Design review of a minibinder against a DUF3298 domain-containing protein

The binder covers a mixed surface on its target, a DUF3298 domain-containing protein. On one side, a helix bearing alanines and a leucine lies beside strands bearing tyrosines. On the other, strand and loop segments present lysine, arginine and acidic side chains. The structures and binding effects described here come from prediction, so they are plausible estimates and not measurements.

Target sequence: MWWLSVACASSQEITVSLVPALQQHSAALDAALRALRAGIQKDAKECASNASGMGAVAIYHADIRKTIETATLVALEVTGNSQCDGVHPSVYQYGIAYSIKDGKRLDLNAIYAVGRREDGSLFLTDTSVGSVMKEYTRVNAGRPQCLDPSAFNNDYFMSKAFTMSIWPDGSLELYFDVPYVEAACLPPIRLNADVVAHFKDEKKASMYGLP

Starting binder, a 94-residue helical minibinder: MKKYEFDFELIRKFLRKNFTIEELEEAVIFFYSSNNDSLVYDYLEKKIKEKKDKNKEKILEYIKKGRKEDDFLYDVVEVVNEVLEEKEKEEEEK

Modelled complex:
Amino acid sequence: MWWLSVACASSQEITVSLVPALQQHSAALDAALRALRAGIQKDAKECASNASGMGAVAIYHADIRKTIETATLVALEVTGNSQCDGVHPSVYQYGIAYSIKDGKRLDLNAIYAVGRREDGSLFLTDTSVGSVMKEYTRVNAGRPQCLDPSAFNNDYFMSKAFTMSIWPDGSLELYFDVPYVEAACLPPIRLNADVVAHFKDEKKASMYGLP
Amino acid sequence: MKKYEFDFELIRKFLRKNFTIEELEEAVIFFYSSNNDSLVYDYLEKKIKEKKDKNKEKILEYIKKGRKEDDFLYDVVEVVNEVLEEKEKEEEEK
């Protein structure tokens, strides 16, 4: 007996992780983390709506992961990928930090001064770009298409807005805002603690219990 | 000590008069989920420009000036949260 196919709910490949488990809690932090996840879920719903309007299947995956938790601060990374038109994939990746006490976002660049802020966005400087390019070259050693100096030069890297997160071992991860085709060459760039020391305000880091 | 002269009570009154609960919620969510403060400022400017209010241009001047300051966005979002909470409490009491 063959019935009509049950009208399939659009096959959606949507996952948005829970916020990570924390040892420190406050009502303000909990509200901030709910707002973080709600924003990601809203993006996923918009992805699903756009794909449906195009007769396509939405793909949207987001992972919210803790990079560090101290007595006063939580830092996270959000990473993921999407395809909201059935054709063009995207990646997204960013670091974000919150005060445990009042749930306010914290500017890690005020502690780890790797960037210069222009109109709310961070960009590498003449003093930081070399460290990033060194690590970029190392991670792309087997990818000659990523090492073309006419494309991947100082001006390229200094033109990219980024965010950051900090790991317990003292390494700093930089997340660049780039199109999908560039993201294949430019994953998050992790600067080791020895490099980070050149940019770290030791007093401020200690104040937050940061490495 | 203030780095700039901003009348946050004027901002509060403007938001309370002109923004819906949904617009206030969206601003809060966008702030806490965004990796780029300039996008949050652009959103706020767009929403403010849509309003009909005699203080619109003054509030837009505050945004333009304040987006050059480190803490202004956090201060504005705190006001947005306060107004949102007030409006939600009023709706629950109906």

In the starting model, the binder's second helix lies against the target's helix and reaches target Y98 and R105. The binder's third and fourth helices meet the loop at target D119 and G120, and its fifth meets target K104 and R105. Every substitution is in the binder, and each variant is made from and compared with the baseline, the best design up to that point.

1. D37Y, in the third helix, leaves predicted affinity about the same. The aspartate forms a salt bridge with target R105 and rests against target G120. Tyrosine gives up the charge pairing but touches both residues, while binder N35 loses contact with target T163. Either the salt bridge contributes little in this design, or the ring's contact with the arginine makes up for it. The starting design remains the baseline.

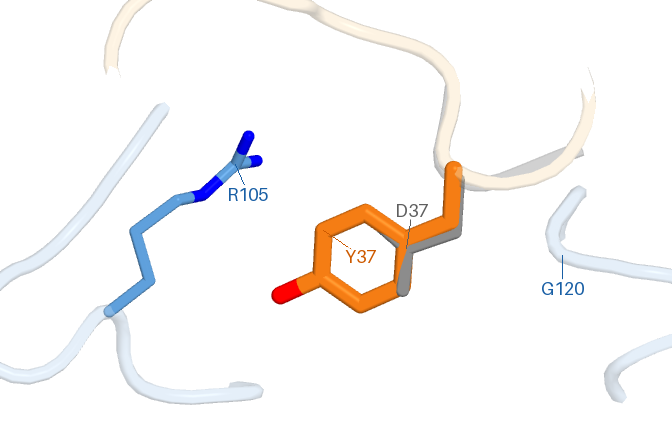
D37Y beside target R105 and G120, with the old side chain in gray, the new one in orange and target residues in blue. The close-ups each come from a single predicted structure, whose polar contacts are dashed; a bond that most other predictions lack is treated as absent in the text.

2. F30A with Y32L, both in the second helix, ranks far better. Position 30 has no steady target contact as either residue. At position 32, tyrosine lies against target A32, A35 and Y98 and makes a backbone hydrogen bond to Y98; leucine keeps all of this except the A35 contact. Elsewhere, binder N35 gains a hydrogen bond to target R105, binder D37 a salt bridge with target R117, and binder Y41 a contact with target D119. Several links to the target's helix disappear, including the salt bridge from binder E26 to target K42. The smaller side chains may let the binder settle closer to the charged loops, although neither can be credited separately. Both are carried forward in the new baseline.

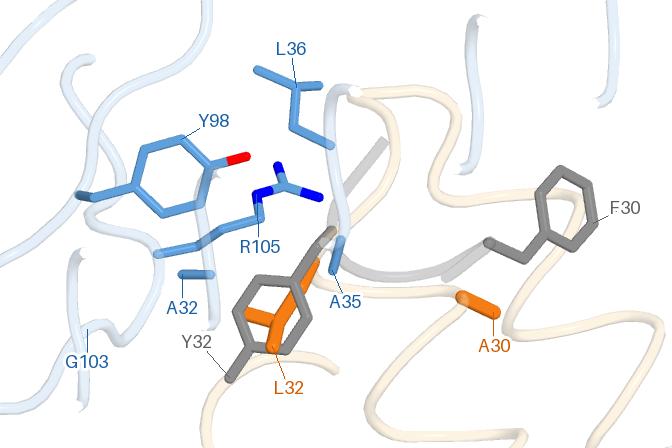
Y32L and F30A, shown with target A32, A35, L36, Y98, G103 and R105.

3. With R67E and K68R in the fourth helix, predicted affinity is far lower. Binder R67 lies along target D119, forming a salt bridge and a hydrogen bond between their backbones, whereas binder K68 only grazes target R117, E118 and D119. The variant has no reliable placement on the target, so its contacts cannot be read. Glutamate facing an aspartate would turn attraction into repulsion, which makes R67E the likelier cause. Neither substitution is kept.

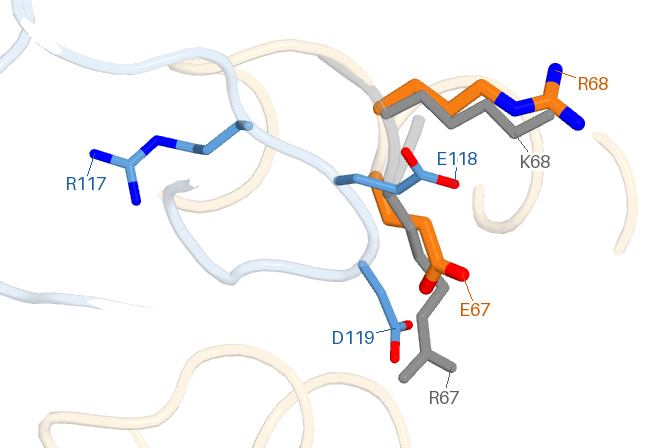
R67E and K68R near target R117, E118 and D119, with the variant laid onto the baseline's pose.

4. The pair F31V, in the second helix, and K68D, in the fourth, underperforms badly in silico. In the baseline, binder F31 presses against target R105 and hydrogen-bonds to it through the backbone. The variant's binding mode is too uncertain to describe. Valine would remove a broad surface against the arginine, and aspartate would put negative charge near target E118 and D119. Either could be responsible, and both are dropped.

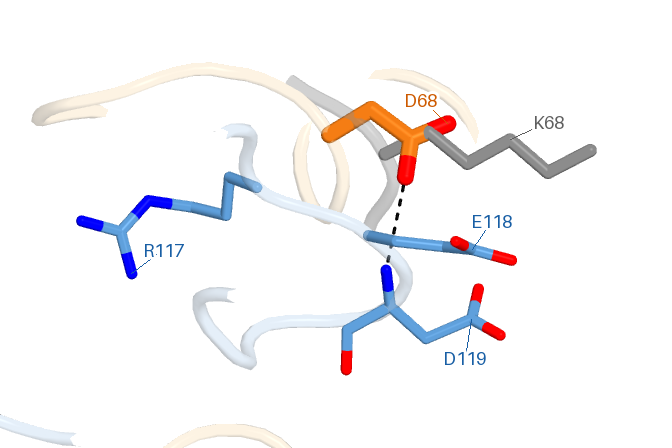
K68D near target R117, E118 and D119.

5. E69R, in the loop after the fourth helix, ranks about level with the baseline. Glutamate and arginine alike make only glancing contact with target R117. Since even a charge reversal has so little effect, this side chain probably points mostly into solvent. The baseline is unchanged.

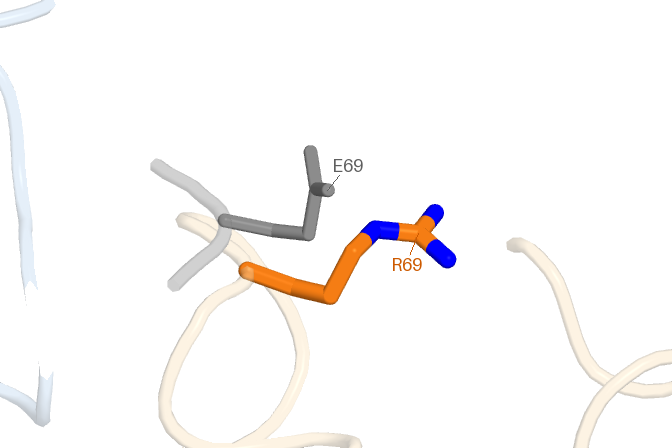
E69R, with no target residue close enough to be drawn.

6. Combining L32F with Y74F, in the fifth helix, is expected to reduce affinity sharply. Binder L32 sits against target A32 and Y98, and binder Y74 lies across target R105, L106 and D107 while hydrogen-bonding to R105. No dependable complex emerges for the variant. Phenylalanine at 74 lacks the tyrosine hydroxyl, and at 32 it restores a bulky ring. The starting design does dock with tyrosine at 32, so bulk there is an incomplete explanation. The pair is discarded.

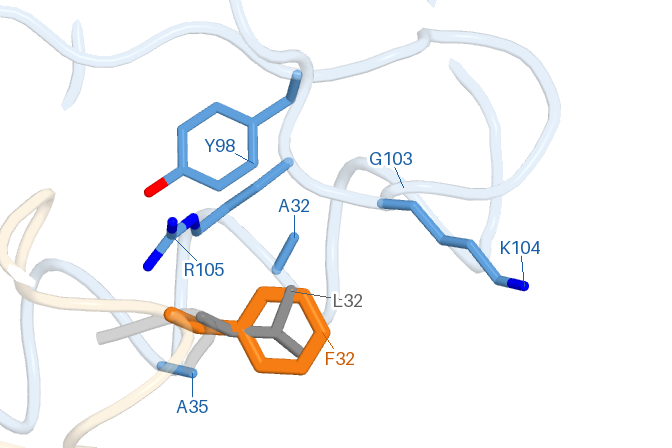
L32F among target A32, A35, Y98, G103, K104 and R105.

7. L32I together with E69I ranks worse. Isoleucine at 32 keeps the backbone hydrogen bond to target Y98 and the contact with target A32, but its side chain trades Y98 for target A35. Position 69 loses its faint contact with target R117, while binder D70 gains a salt bridge to that arginine. Given the tolerance at 69 in variant 5, the likelier problem is shape at 32: isoleucine branches nearer the backbone and seems to reach the aromatic ring less well. The baseline stands.

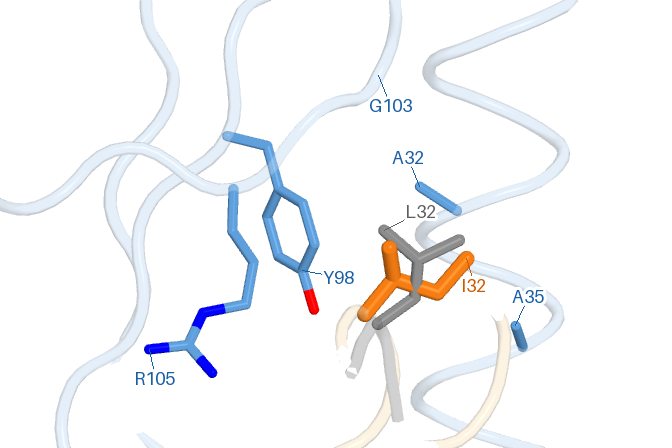
L32I with target A32, A35, Y98, G103 and R105.

8. For L32S with E69L, predicted affinity is much lower. Serine retains the backbone hydrogen bond to target Y98 but loses the side-chain contacts with both Y98 and target A32. Leucine at 69 stays marginal to target R117. Binder S38 gains a hydrogen bond to the backbone of target D119, while binder Y41 loses touch with that residue. A small polar side chain probably leaves the nonpolar patch at 32 uncovered, and the variant is set aside.

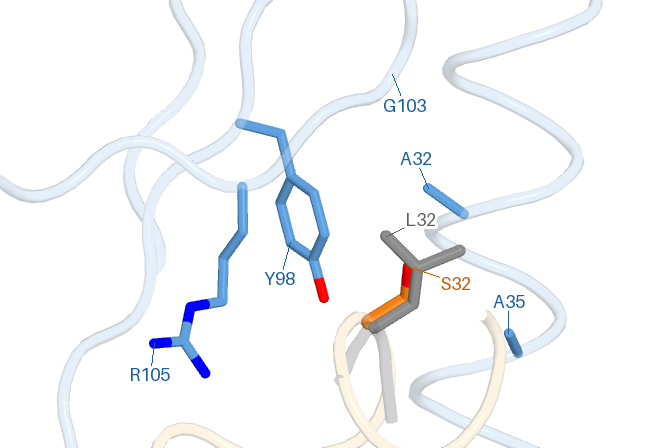
L32S with target A32, A35, Y98, G103 and R105.

9. L32N paired with K68R ranks far below the baseline. Asparagine is close to leucine in shape, yet it keeps only the backbone hydrogen bond to target Y98, and binder N35 loses contact with target Y94. The new arginine at 68 forms a salt bridge with target E118, which does not rescue the variant. As with serine, the pattern suggests that position 32 needs a nonpolar side chain. Because K68R is compatible with a docked model here, suspicion in variant 3 falls further on R67E. Neither change is retained.

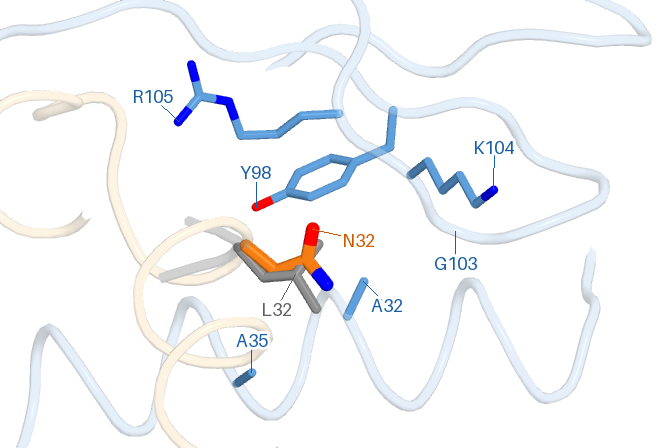
L32N with target A32, A35, Y98, G103, K104 and R105.

10. F31L, on its own, is expected to reduce affinity greatly. The phenylalanine it replaces lies against target R105, and with leucine the model cannot place the binder with confidence. Hydrophobicity alone therefore seems insufficient. A flat aromatic ring suits an arginine, whose positive charge it can stabilize, though the ring may also support the binder's own fold. This result could also account for variant 4, where valine replaces the same ring. F31 stays.

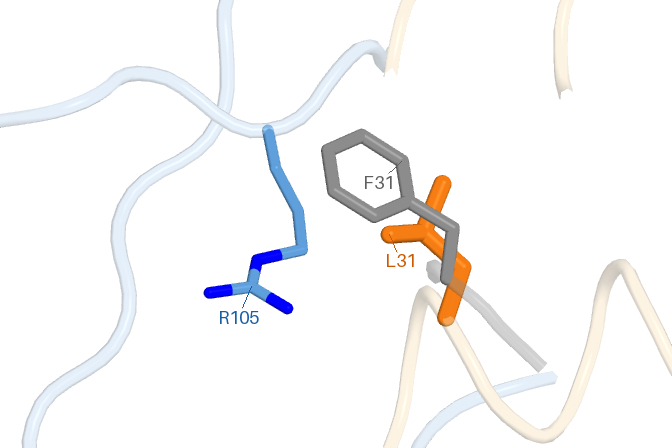
F31L next to target R105.

11. The single substitution L32P underperforms by a wide margin in silico. Proline still touches target Y98, but the backbone hydrogen bond to it and the contact with target A32 are gone. Binder S34 and N35 lose their hydrogen bonds to target R105, and N35 also loses one to the backbone of target G95; binder S38 gains contact with target D119. Proline has no backbone NH and tends to distort a helix, so it plausibly disrupts both the bonding and the fit at Y98. Leucine is retained.

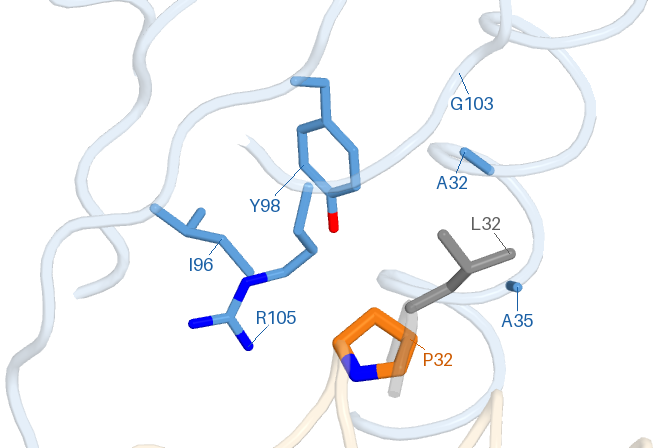
L32P with target A32, A35, I96, Y98, G103 and R105.

12. Y41N, in the third helix, gives a far lower predicted affinity. The tyrosine covers target D119 and G120, and the asparagine variant has no trustworthy docked structure. Glycine leaves the loop's backbone exposed, a surface that a broad ring can cover and a short amide probably cannot. The baseline keeps Y41.

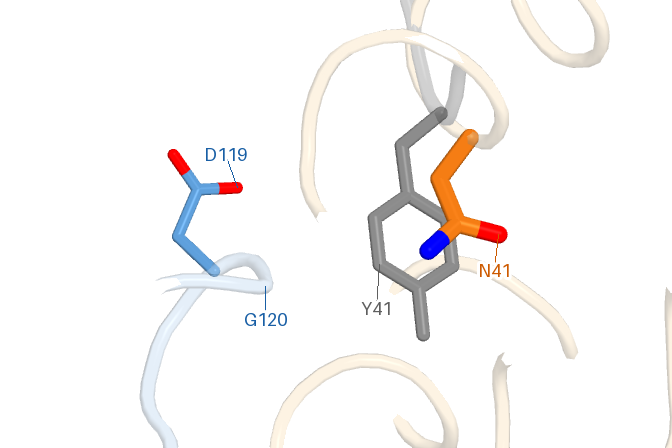
Y41N near target D119 and G120, with the variant laid onto the baseline's pose.

13. N35D, in the loop after the second helix, with E78D, in the fifth helix, ranks much worse. Binder N35 touches target Y94 and T163 and hydrogen-bonds to target R105 and the backbone of target G95. Binder E78 forms a salt bridge with target K104. The variant's position on the target is unresolved. Aspartate at 35 may be costly to shield from water beside Y94, and the shorter acid at 78 may fall short of the lysine. The two effects are not separated, and both substitutions are left behind.

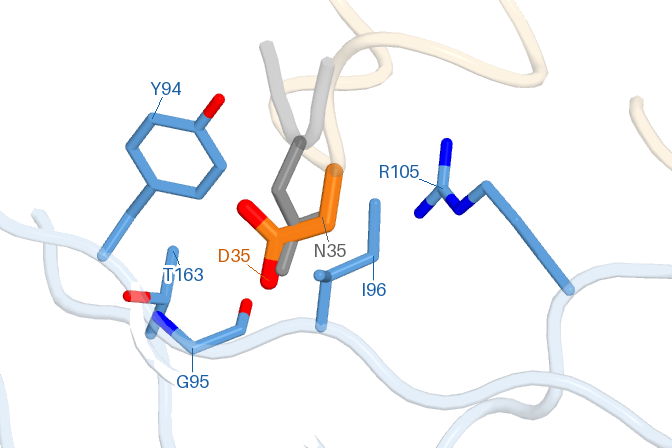
N35D with target Y94, G95, I96, R105 and T163.

14. L32M with its second-helix neighbor S33Q is expected to reduce affinity markedly. In the baseline, binder L32 fits against target A32 and Y98, while binder S33 only brushes target A35, L36, G39 and Y94. The model finds no convincing arrangement for the variant. Flexible methionine may fit less well than leucine, or glutamine may be too long for the space against the target's helix. The baseline holds.

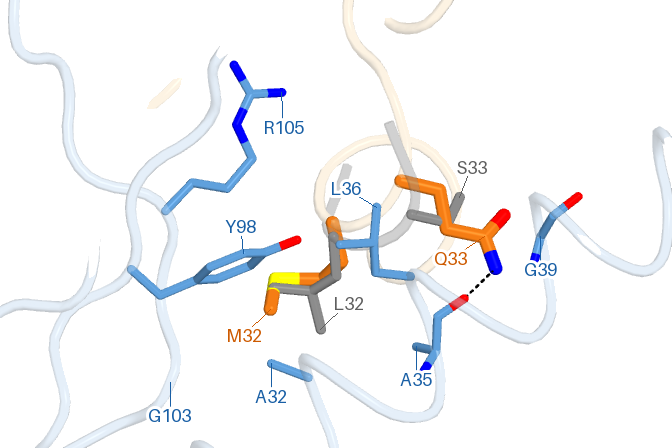
L32M and S33Q with target A32, A35, L36, G39, Y98, G103 and R105.

15. S33T ranks better. Threonine adds a methyl group and turns serine's glancing approach into steady contact with target A35 and L36, probably by filling a small nonpolar gap. The gain comes even though binder S34 and N35 lose their hydrogen bonds to target R105, and N35 its bond to the backbone of target G95. Those bonds thus look dispensable, and their loss is unlikely to be the main trouble in variant 11. S33T joins the baseline.

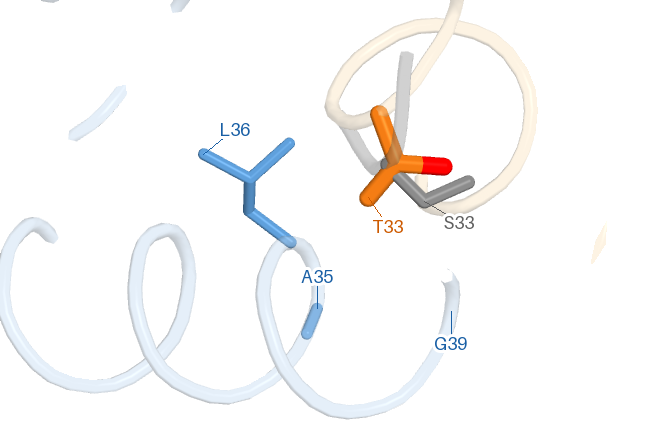
S33T facing target A35, L36 and G39.

16. I29V, in the second helix, with E78A makes no appreciable difference to predicted affinity. Neither residue at 29 has steady contact with the target, while alanine at 78 removes the salt bridge to target K104. That charge pair appears to add little, as is common for those exposed to water. By inference, N35D becomes the likelier cause of the drop in variant 13. The substitutions are not adopted.

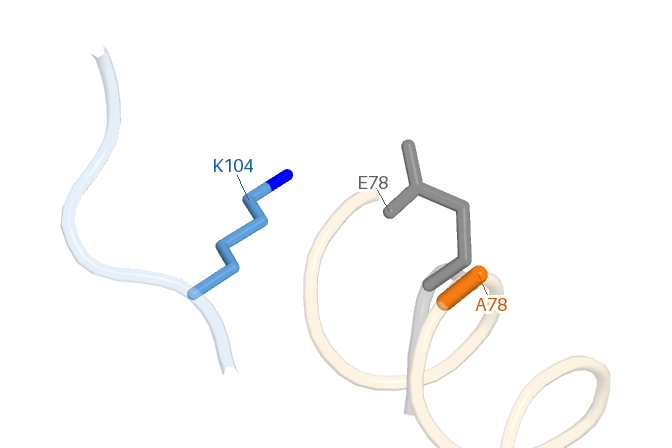
E78A beside target K104.

17. V28A, in the second helix, with D70E, in the loop after the fourth, outperforms the baseline in silico. Position 28 has no steady target contact before or after. Binder D70 hydrogen-bonds to the backbone of target R117. Glutamate keeps that bond, adds one from its own backbone, lies along the arginine and forms a salt bridge with it. The longer reach is the visible explanation, although an indirect contribution from V28A cannot be excluded. Both enter the baseline.

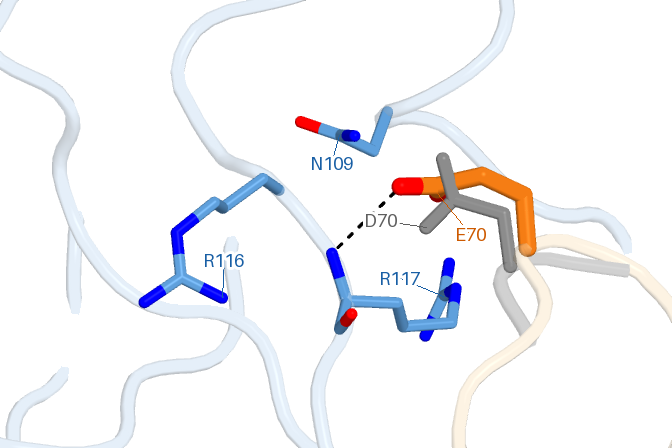
D70E with target N109, R116 and R117.

18. With R67I, predicted affinity is lower. Isoleucine still touches target D119, but the salt bridge is lost and the hydrogen bond between backbones shifts to target G120. Binder Y41 also loses its contact with D119. Taken with variant 3, this suggests that the acidic loop prefers a positive partner at 67, with a neutral one costing less than a negative one. R67 is kept.

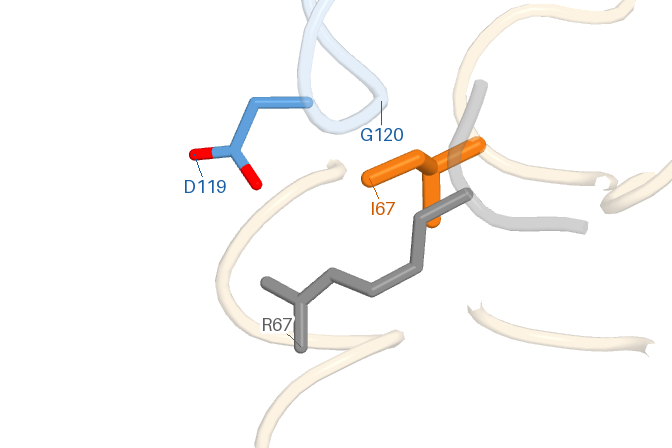
R67I near target D119 and G120.

The best design overall is variant 17, which carries V28A, F30A, Y32L, S33T and D70E. It ranks far better than the starting binder, and its interface is predicted with confidence.

Final binder: MKKYEFDFELIRKFLRKNFTIEELEEAAIAFLTSNNDSLVYDYLEKKIKEKKDKNKEKILEYIKKGRKEEDFLYDVVEVVNEVLEEKEKEEEEK

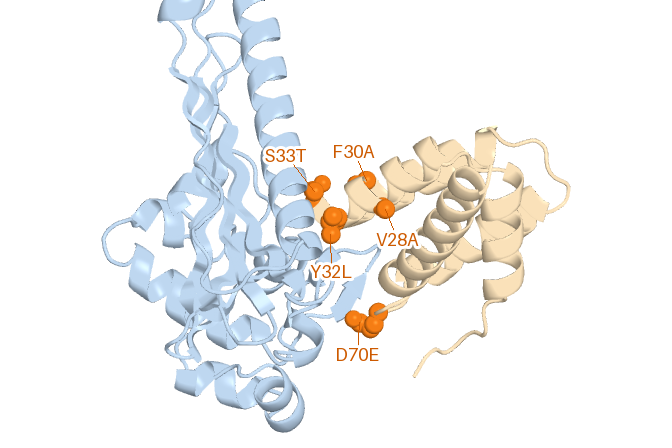
The whole final complex, with the target in pale blue, the binder in pale orange and the side chains that differ from the start as orange spheres.

For this target, the predictions favor a closely fitted run of side chains at binder positions 31 to 33: phenylalanine against target R105, leucine against target A32 and Y98 with its backbone hydrogen bond intact, and threonine against target A35 and L36. Around the target's charged loops, they favor tyrosine at binder 41 over target D119 and G120, arginine at 67 facing target D119, and glutamate at 70 reaching target R117. Binder N35 and Y74 are worth preserving, and the alanines at 28 and 30 belong to improved variants, though none of these positions is tested alone.

The predictions disfavor aliphatic replacements for the ring at binder 31, a short polar residue at 41, and loss or reversal of the positive charge at 67. At 32, proline ranks far worse, and every other replacement for leucine also underperforms, albeit in paired substitutions. Binder positions 29, 37, 69 and 78 look more forgiving. Salt bridges need judging individually: those to target D119 and, from binder 70, to target R117 accompany the best predicted affinity, while the one to target K104 appears expendable.